A nanobody against the ribosome-associated translation inhibitor RaiA

The starting design was a 113-residue nanobody lying against a mostly helical surface of RaiA, the ribosome-associated translation inhibitor from Spirochaetia. All structures and binding changes described here were computed by structure prediction, and none was measured.

Target sequence: MNIEIRGVHHEVGEKEKDLINKKLGRLSFAEDGIVDLHFIIMKEKSGFKVESTVHFRWGHQFFLHADDHDVTKAIDLLFDKLEVAITKEKEKIKEHKGGVSPDKV

Starting nanobody: QVQLQESGGGLVQPGGSLRLSCAASGTISDISFMGWYRQAPGKERELVAGITNGDETGYAESVEGRFTISRDNVKNTLYLQMNSLKPEDTAMYYCRDIDTGSWGQGTQVTVSS

Structure prediction before any mutation:
């Protein structure tokens, strides 16, 4: 699983990187299914927007965001959404992980 | 801002069932990410069940097959049907609107003989 953290109008600090890395443990159940997990932290006039793009091994991807005046809170909300969205995909991981659908001959 | 109010908790015997409700007031989106969380004494609050903006559901392994999350967008109400309850399910259960980060006040579920 490749992890990237980038800032837009914001220099990502060590505390933010550490928080993201700590929270990645909540997603460890899906590590085998995720190829890329990207984060963008954007400073806005009245707070922060944090975004994530998740790319799965079977080609599915999704995009989530969360907003808050506090960057730490925005990251927390984003991970709470990621956990829900990726937990739903865990069922699909179980369905596809053990084999290939019967091919049309 | 959304206000969330849980109800339906109580004392129940092992193997019993409870249905938790979370009534939302204020501005809640029909497509919000929502979740039920629980916190047992001495433990961190954990996700039990979640529902996406597309009504797709996911469950913690400890409750899968026993609990069912659902919502009624007309009533702005989130539900958690809890079947085959075990003593380890004893906790304060919280409803959450994940898009806003809002928490309910919690409802106690106690599973004991």
């Amino acid at each position: 699983m490749n992890i990237e953290i980038r800032g837009v109008h914001h220099e990502v600090g060590e505390k933010e990187k550490d928080l993201i890395n700590k929270k990645l443990g909540r997603l460890s159940f899906a590590e085998d299914g995720i190829v890329d997990l990207h984060f963008i932290i954007m400073k806005e006039k009245s707070g922060f927007k944090v975004e994530s793009t998740v790319h799965f091994r079977w080609g599915h991807q999704f995009f989530l965001h969360a907003d808050d005046h506090d960057v730490t809170k925005a990251i927390d909300l984003l991970f709470d959404k990621l956990e829900v969205a990726i937990t739903k995909e865990k069922e699909k991981i179980k369905e596809h992980k053990g084999g290939v659908s019967p091919d049309k001959v | 801002q959304v206000q969330l109010q849980e109800s339906g908790g109580g004392l129940v015997q092992p193997g019993g069932s409870l249905r938790l409700s979370c009534a939302a007031s204020g501005t809640i989106s029909d497509i919000s990410f929502m979740g039920w969380y629980r916190q047992a004494p001495g433990k961190e609050r954990e996700l039990v069940a979640g529902i996406t903006n597309g009504d797709e559901t996911g469950y913690a392994e400890s409750v899968e097959g026993r609990f069912t999350i659902s919502r009624d967008n007309v009533k702005n109400t989130l539900y958690l049907q809890m079947n085959s309850l075990k003593p380890e399910d004893t906790a304060m259960y919280y409803c959450r609107d994940i898009d806003t980060g809002s928490w309910g006040q919690g409802t106690q579920v106690t599973v004991s003989s």

Residues are numbered sequentially along each chain, not by an antibody scheme. The nanobody's Phe33, in CDR1, rested on target Leu64, Lys81 and Val84, and its framework Leu47 lay against Glu83 and Val84. From CDR3, Ile98 covered target Asp80, Lys81 and Val84, while Arg96 and Asp99 formed salt bridges with Asp80 and Lys81, respectively. Farther along, Glu56 in CDR2 paired with target Lys88, and framework Glu64 paired with target Lys94 while sitting near the like charge of Glu91. This design was the first reference, the best so far on which each step was built and against which it was judged.

The first step, F33L in CDR1, was predicted to destabilize the complex greatly. Phenylalanine had spanned target Leu64, Lys81 and Val84, and with leucine the nanobody could not be placed reliably. Leucine is hydrophobic too, so the breadth of the flat ring probably mattered.

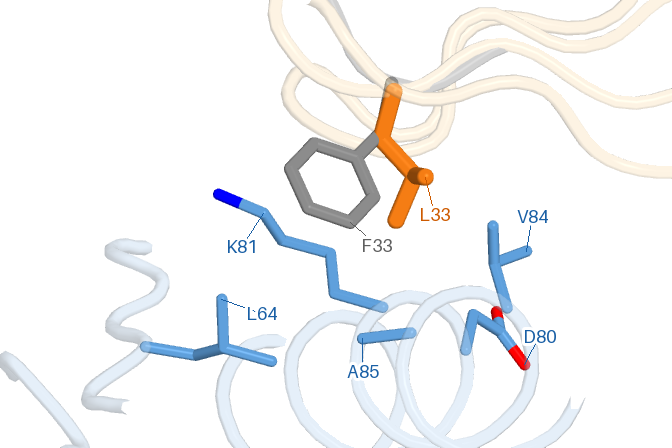
F33L is overlaid on the reference pose near target Leu64, Lys81 and Val84, with the old side chain gray, the new one orange and target residues blue. In every panel, a dashed line is a polar contact in that particular model; the discussion ignores those that don't recur across predictions.

Combining F33S in CDR1, I51K in CDR2 and D99H in CDR3 made the modelled interaction much weaker. The changes removed the aromatic ring and the acidic partner of target Lys81, and put a charge where Ile51 had grazed target Val84. No dependable structure emerged, and any of the three could have contributed.

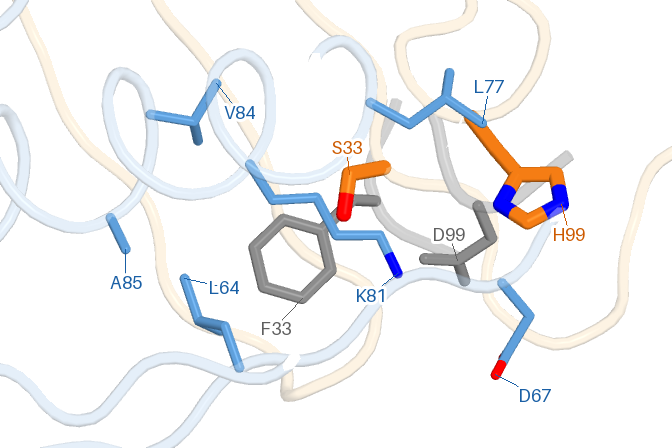
F33S and D99H are shown with target Leu64, Leu77, Lys81 and Val84.

F33K alone was also predicted to be strongly destabilizing. The binding geometry became uncertain, but a flexible, positive side chain seems a poor substitute for a ring lying between hydrophobic residues and the target's own Lys81.

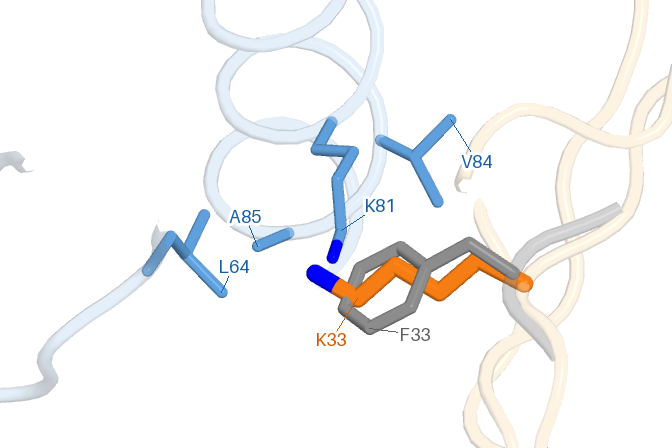
F33K is superimposed on the reference pose beside target Leu64, Lys81, Val84 and Ala85.

With I98W, D99E and G101Y together in CDR3, the modelled interaction weakened sharply. Ile98 had fitted against target Asp80, Lys81 and Val84, Asp99 had paired with Lys81, and Gly101 had skimmed Lys73 and Leu77. Every replacement was larger, so crowding is plausible, though there was no trustworthy pose to confirm it.

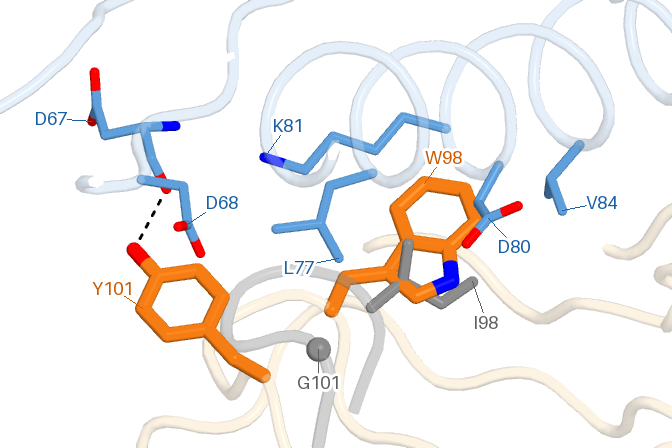
I98W and G101Y appear with target Leu77, Asp80, Lys81 and Val84.

I98Y on its own produced a large predicted destabilization. Isoleucine's packing across the target helix gave way to no well-defined arrangement, suggesting that this site suits a compact aliphatic group better than a long ring with a polar tip.

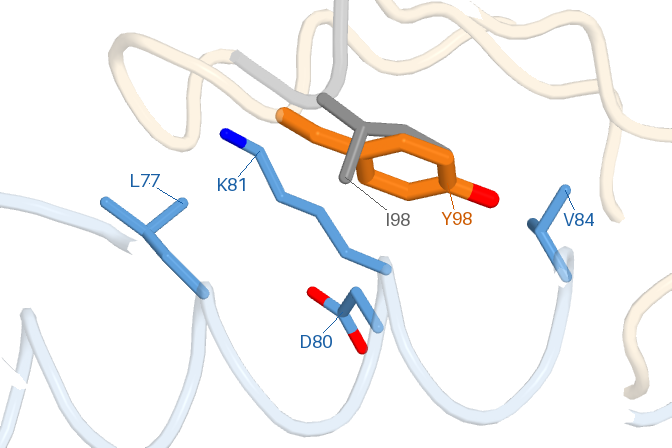
I98Y is shown beside target Leu77, Asp80, Lys81 and Val84.

R96Y, also in CDR3, left the modelled interaction far weaker. Arg96 had leaned on target Asp80 and formed a salt bridge with it, despite lying near the positive Lys73. Tyrosine removed both the attraction and the repulsion, and the complex was no longer placed with confidence. The attraction was apparently worth more.

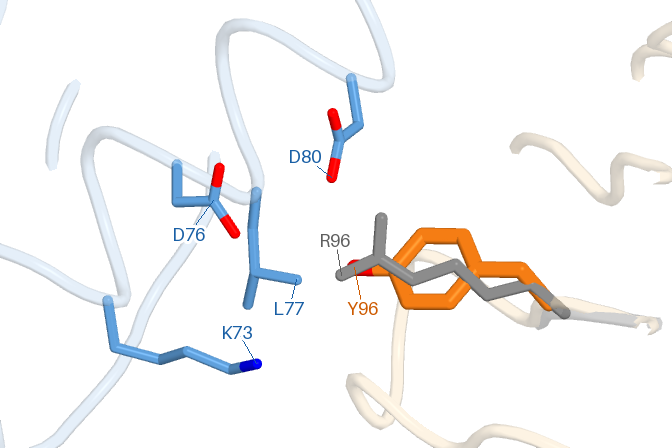
R96Y is overlaid on the reference pose with target Lys73, Asp76, Leu77 and Asp80.

The CDR3 change G101A was predicted to destabilize the complex. Gly101 had only brushed target Lys73 and Leu77, yet adding a methyl group left the docking uncertain. Those contacts explain little; the loop may need glycine's small size or backbone freedom.

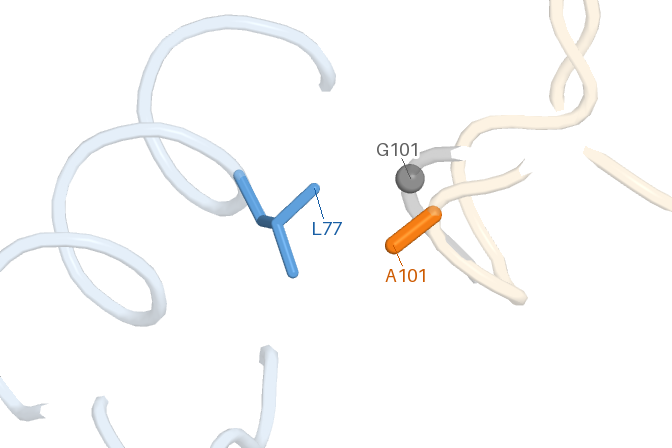
G101A is shown next to target Leu77.

T52L in CDR2, with I98K and G101N in CDR3, greatly weakened the modelled interaction. Thr52 had made only glancing contact with target Val84 and Ala85, and the variant had no reliable placement. A lysine near target Lys81 and the loss of Gly101 are both reasonable suspects, but this step could not separate the three changes.

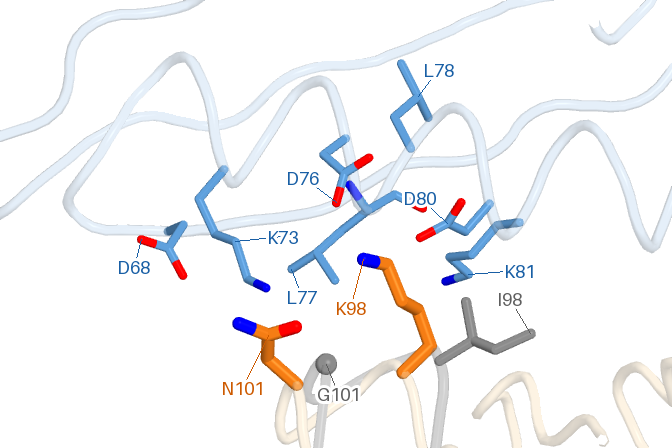
I98K and G101N are laid onto the reference pose near target Lys73, Leu77, Asp80 and Lys81.

T57Y in CDR2 gave a weaker modelled interaction. Thr57 had scarcely reached target Lys88, and the tyrosine variant could not be positioned with any certainty, so the contacts offer no clear cause.

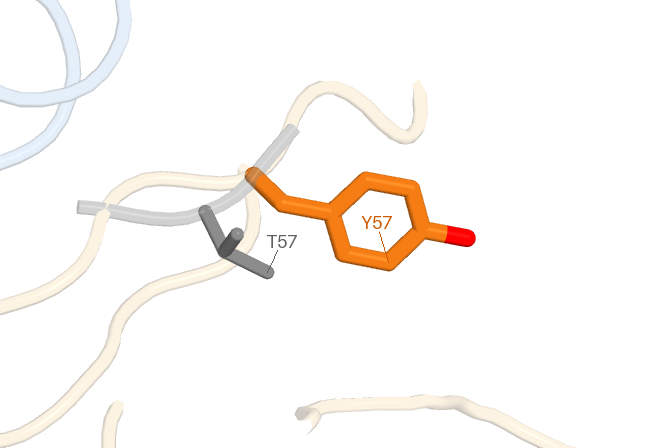
T57Y is shown with no target residue close enough to be drawn.

F33Y, G58Q and G101S, one in each CDR, were predicted to destabilize the complex severely. They added a hydroxyl to the ring beside target Leu64 and Val84 and replaced two glycines, including Gly58 at the edge of target Thr87 and Lys88. With three changes and no credible pose, the effect of tyrosine itself remained unknown.

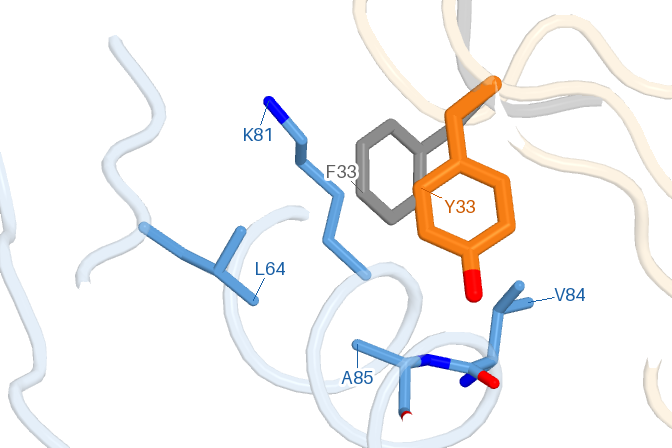
F33Y is superimposed on the reference pose with target Leu64, Lys81, Val84 and Ala85.

Y59I in CDR2 was predicted to stabilize the complex. Tyr59 had lightly touched target Thr87 and Lys90, whereas Ile59 made a backbone hydrogen bond with Lys90. An isoleucine side chain cannot form such bonds, so the smaller residue probably let this segment settle closer. This variant became the reference.

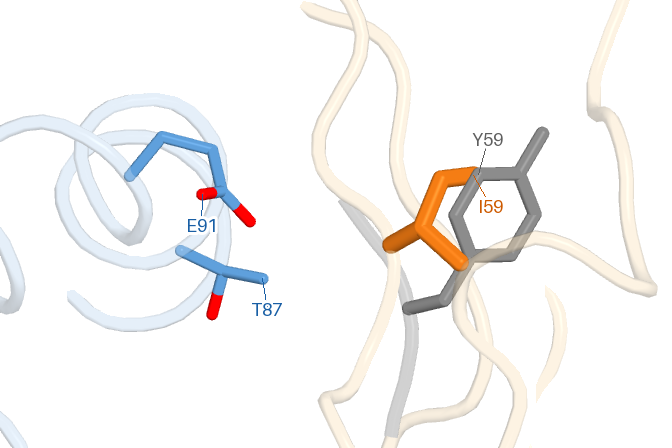
Y59I is shown with target Thr87 and Glu91.

F33W in CDR1, with I51T and I59N in CDR2, made the modelled interaction stronger. Trp33 kept the packing against target Lys81 and Val84 and exchanged Leu64 for Ala85. Thr51, like isoleucine before it, only grazed Val84. Asn59 traded the bond with target Lys90 for backbone and side-chain hydrogen bonds with Glu91. The broader ring and the new polar contact could both have helped, and all three changes passed into the new reference.

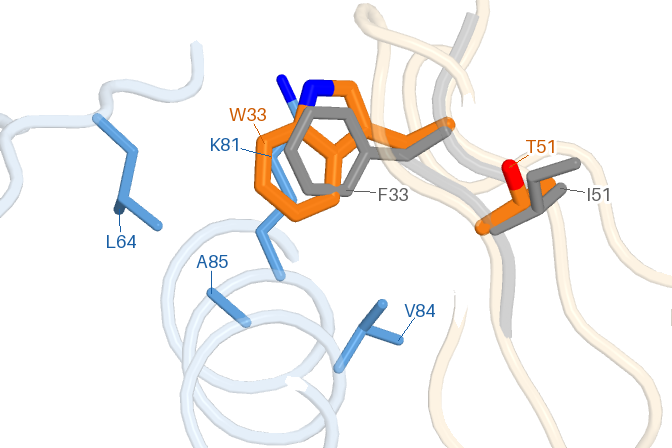
F33W and I51T appear with target Leu64, Lys81, Val84 and Ala85.

T51R and E56D in CDR2, with D99Y in CDR3, brought a large loss of predicted stability. They put a long cation near target Val84, shortened the acid reaching Lys88 and removed the acid paired with Lys81. Each could be costly, and the resulting structure was too uncertain to tell them apart.

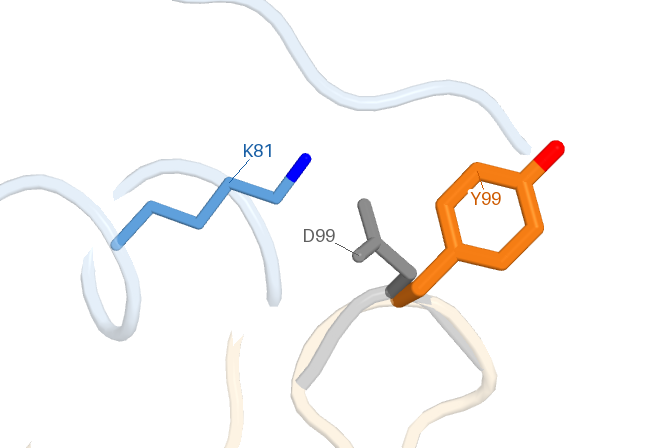
D99Y is overlaid on the reference pose beside target Lys81.

The modelled interaction became much weaker with E56S in CDR2 plus D99E and T100A in CDR3. Ser56 still lay against target Lys88 but could not form the salt bridge, while Glu99 kept its bridge to Lys81. Ala100 lost threonine's faint contact with target Lys73 and Leu77, and the nanobody's Ile98 no longer packed against Lys81. Together these losses apparently outweighed any relief from framework Glu64 no longer sitting near target Glu91.

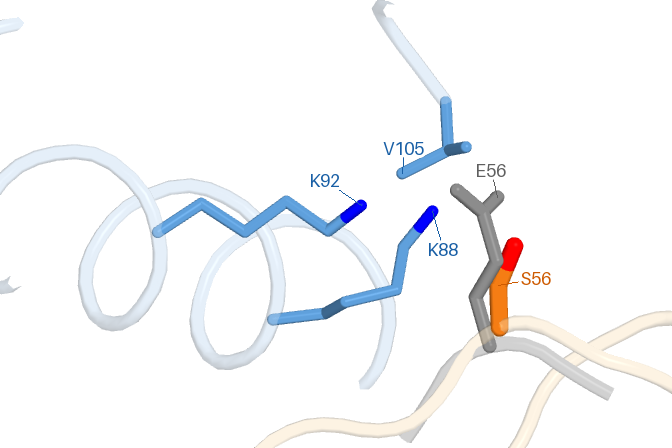
E56S is shown with target Lys88, Lys92 and Val105.

N59H in CDR2 was predicted to stabilize the complex. His59 retained the backbone and side-chain hydrogen bonding with target Glu91 and also packed against it. The imidazole ring seems to have added contact surface while preserving the polar chemistry of asparagine. His59 joined Trp33 and Thr51 in the reference.

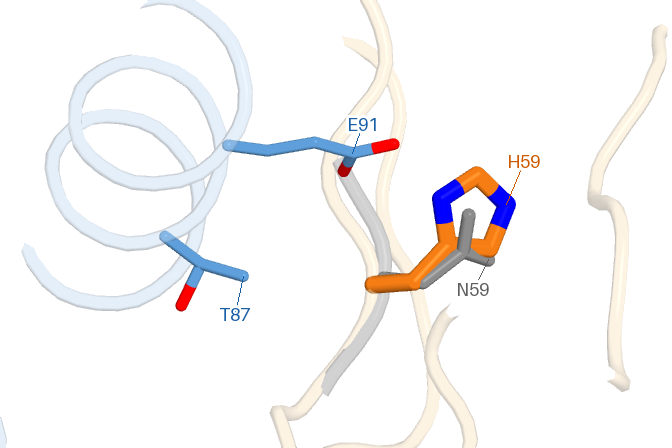
N59H is shown beside target Thr87 and Glu91.

D99L in CDR3 weakened the modelled interaction. The salt bridge to target Lys81 gave way to marginal contacts with Leu77 and Lys81, and the neighbouring Ile98 lost its packing against that lysine. The acid may both attract Lys81 and help hold it against the loop.

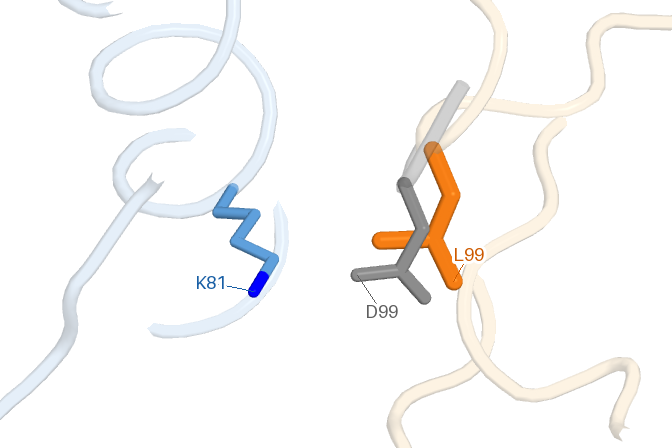
D99L appears next to target Lys81.

G50E and E56Y in CDR2, with G101S in CDR3, were predicted to destabilize the complex heavily. In the reference, Glu56 bridged to both Lys88 and Lys92 of the target, which tyrosine cannot do. Glu50 also introduced a charge where glycine had just met the hydrophobic target Val84. No convincing pose remained from which to apportion the loss.

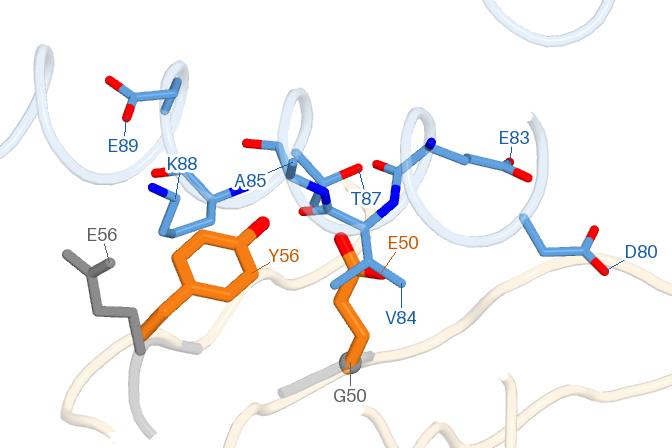
E56Y and G50E are laid onto the reference pose near target Glu83, Val84, Thr87 and Lys88.

W33Q, H59R and G101D, spread over the three CDRs, made the modelled interaction far weaker. The indole on target Lys81, Val84 and Ala85 was gone, as were the imidazole on Glu91 and the CDR3 glycine. Arginine might in principle pair with Glu91, but the placement was too doubtful to show whether it did.

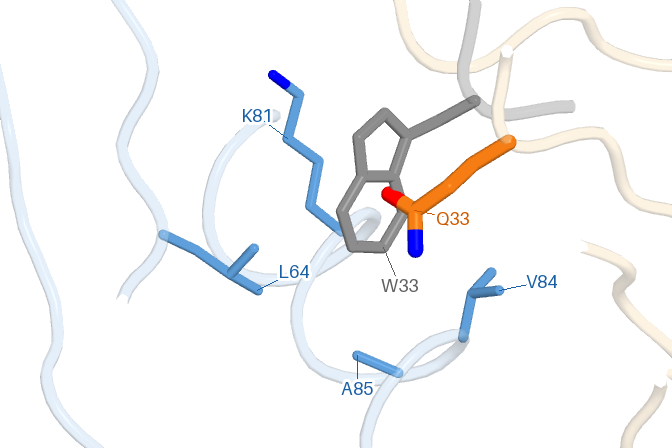
W33Q is shown with target Leu64, Lys81, Val84 and Ala85.

I98V in CDR3 was predicted to destabilize the complex. Valine packed against target Asp80 and Lys81 just as isoleucine did in the reference, so the contacts do not account for the result. The slightly smaller side chain may have filled the space less well.

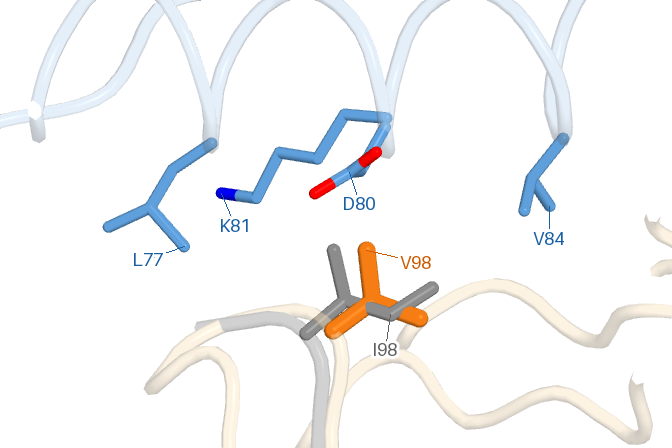
I98V is shown with target Leu77, Asp80, Lys81 and Val84.

The best design overall carried F33W, I51T and Y59H relative to the start. Its modelled interaction was much stronger than the starting nanobody's, and its interface was predicted with confidence.

Final nanobody: QVQLQESGGGLVQPGGSLRLSCAASGTISDISWMGWYRQAPGKERELVAGTTNGDETGHAESVEGRFTISRDNVKNTLYLQMNSLKPEDTAMYYCRDIDTGSWGQGTQVTVSS

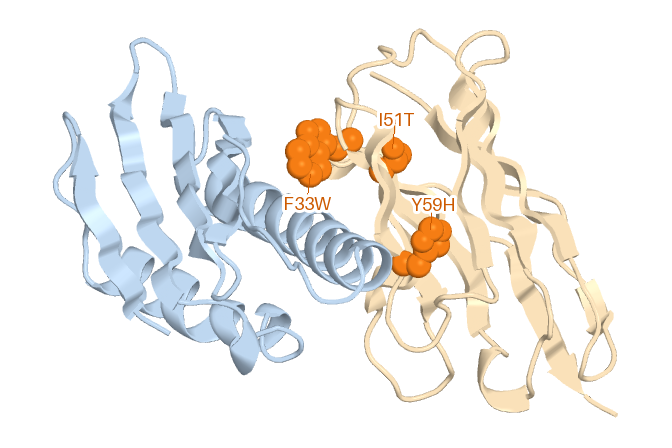
The whole final complex is shown with the target pale blue, the nanobody pale orange and the side chains that differ from the start as orange spheres.

For this surface of RaiA, the predictions favor a hydrophobic centre flanked by matched charges. On the nanobody, the centre is a broad aromatic at position 33, tryptophan in the best design, over target Lys81, Val84 and Ala85, supported by isoleucine at 98 and by Leu47, which was never varied. The charges are Arg96 for target Asp80, Asp99 for Lys81 and Glu56 for Lys88 and Lys92, although position 56 was only changed in combination. Framework Glu61 and Glu64, both untested, pair with target Lys94. At position 59 the predictions prefer histidine, which both hydrogen bonds to target Glu91 and packs against it. They argue against leucine or lysine at 33, valine or tyrosine at 98, tyrosine at 57, a side chain in place of Gly101, and giving up the salt bridges for neutral residues.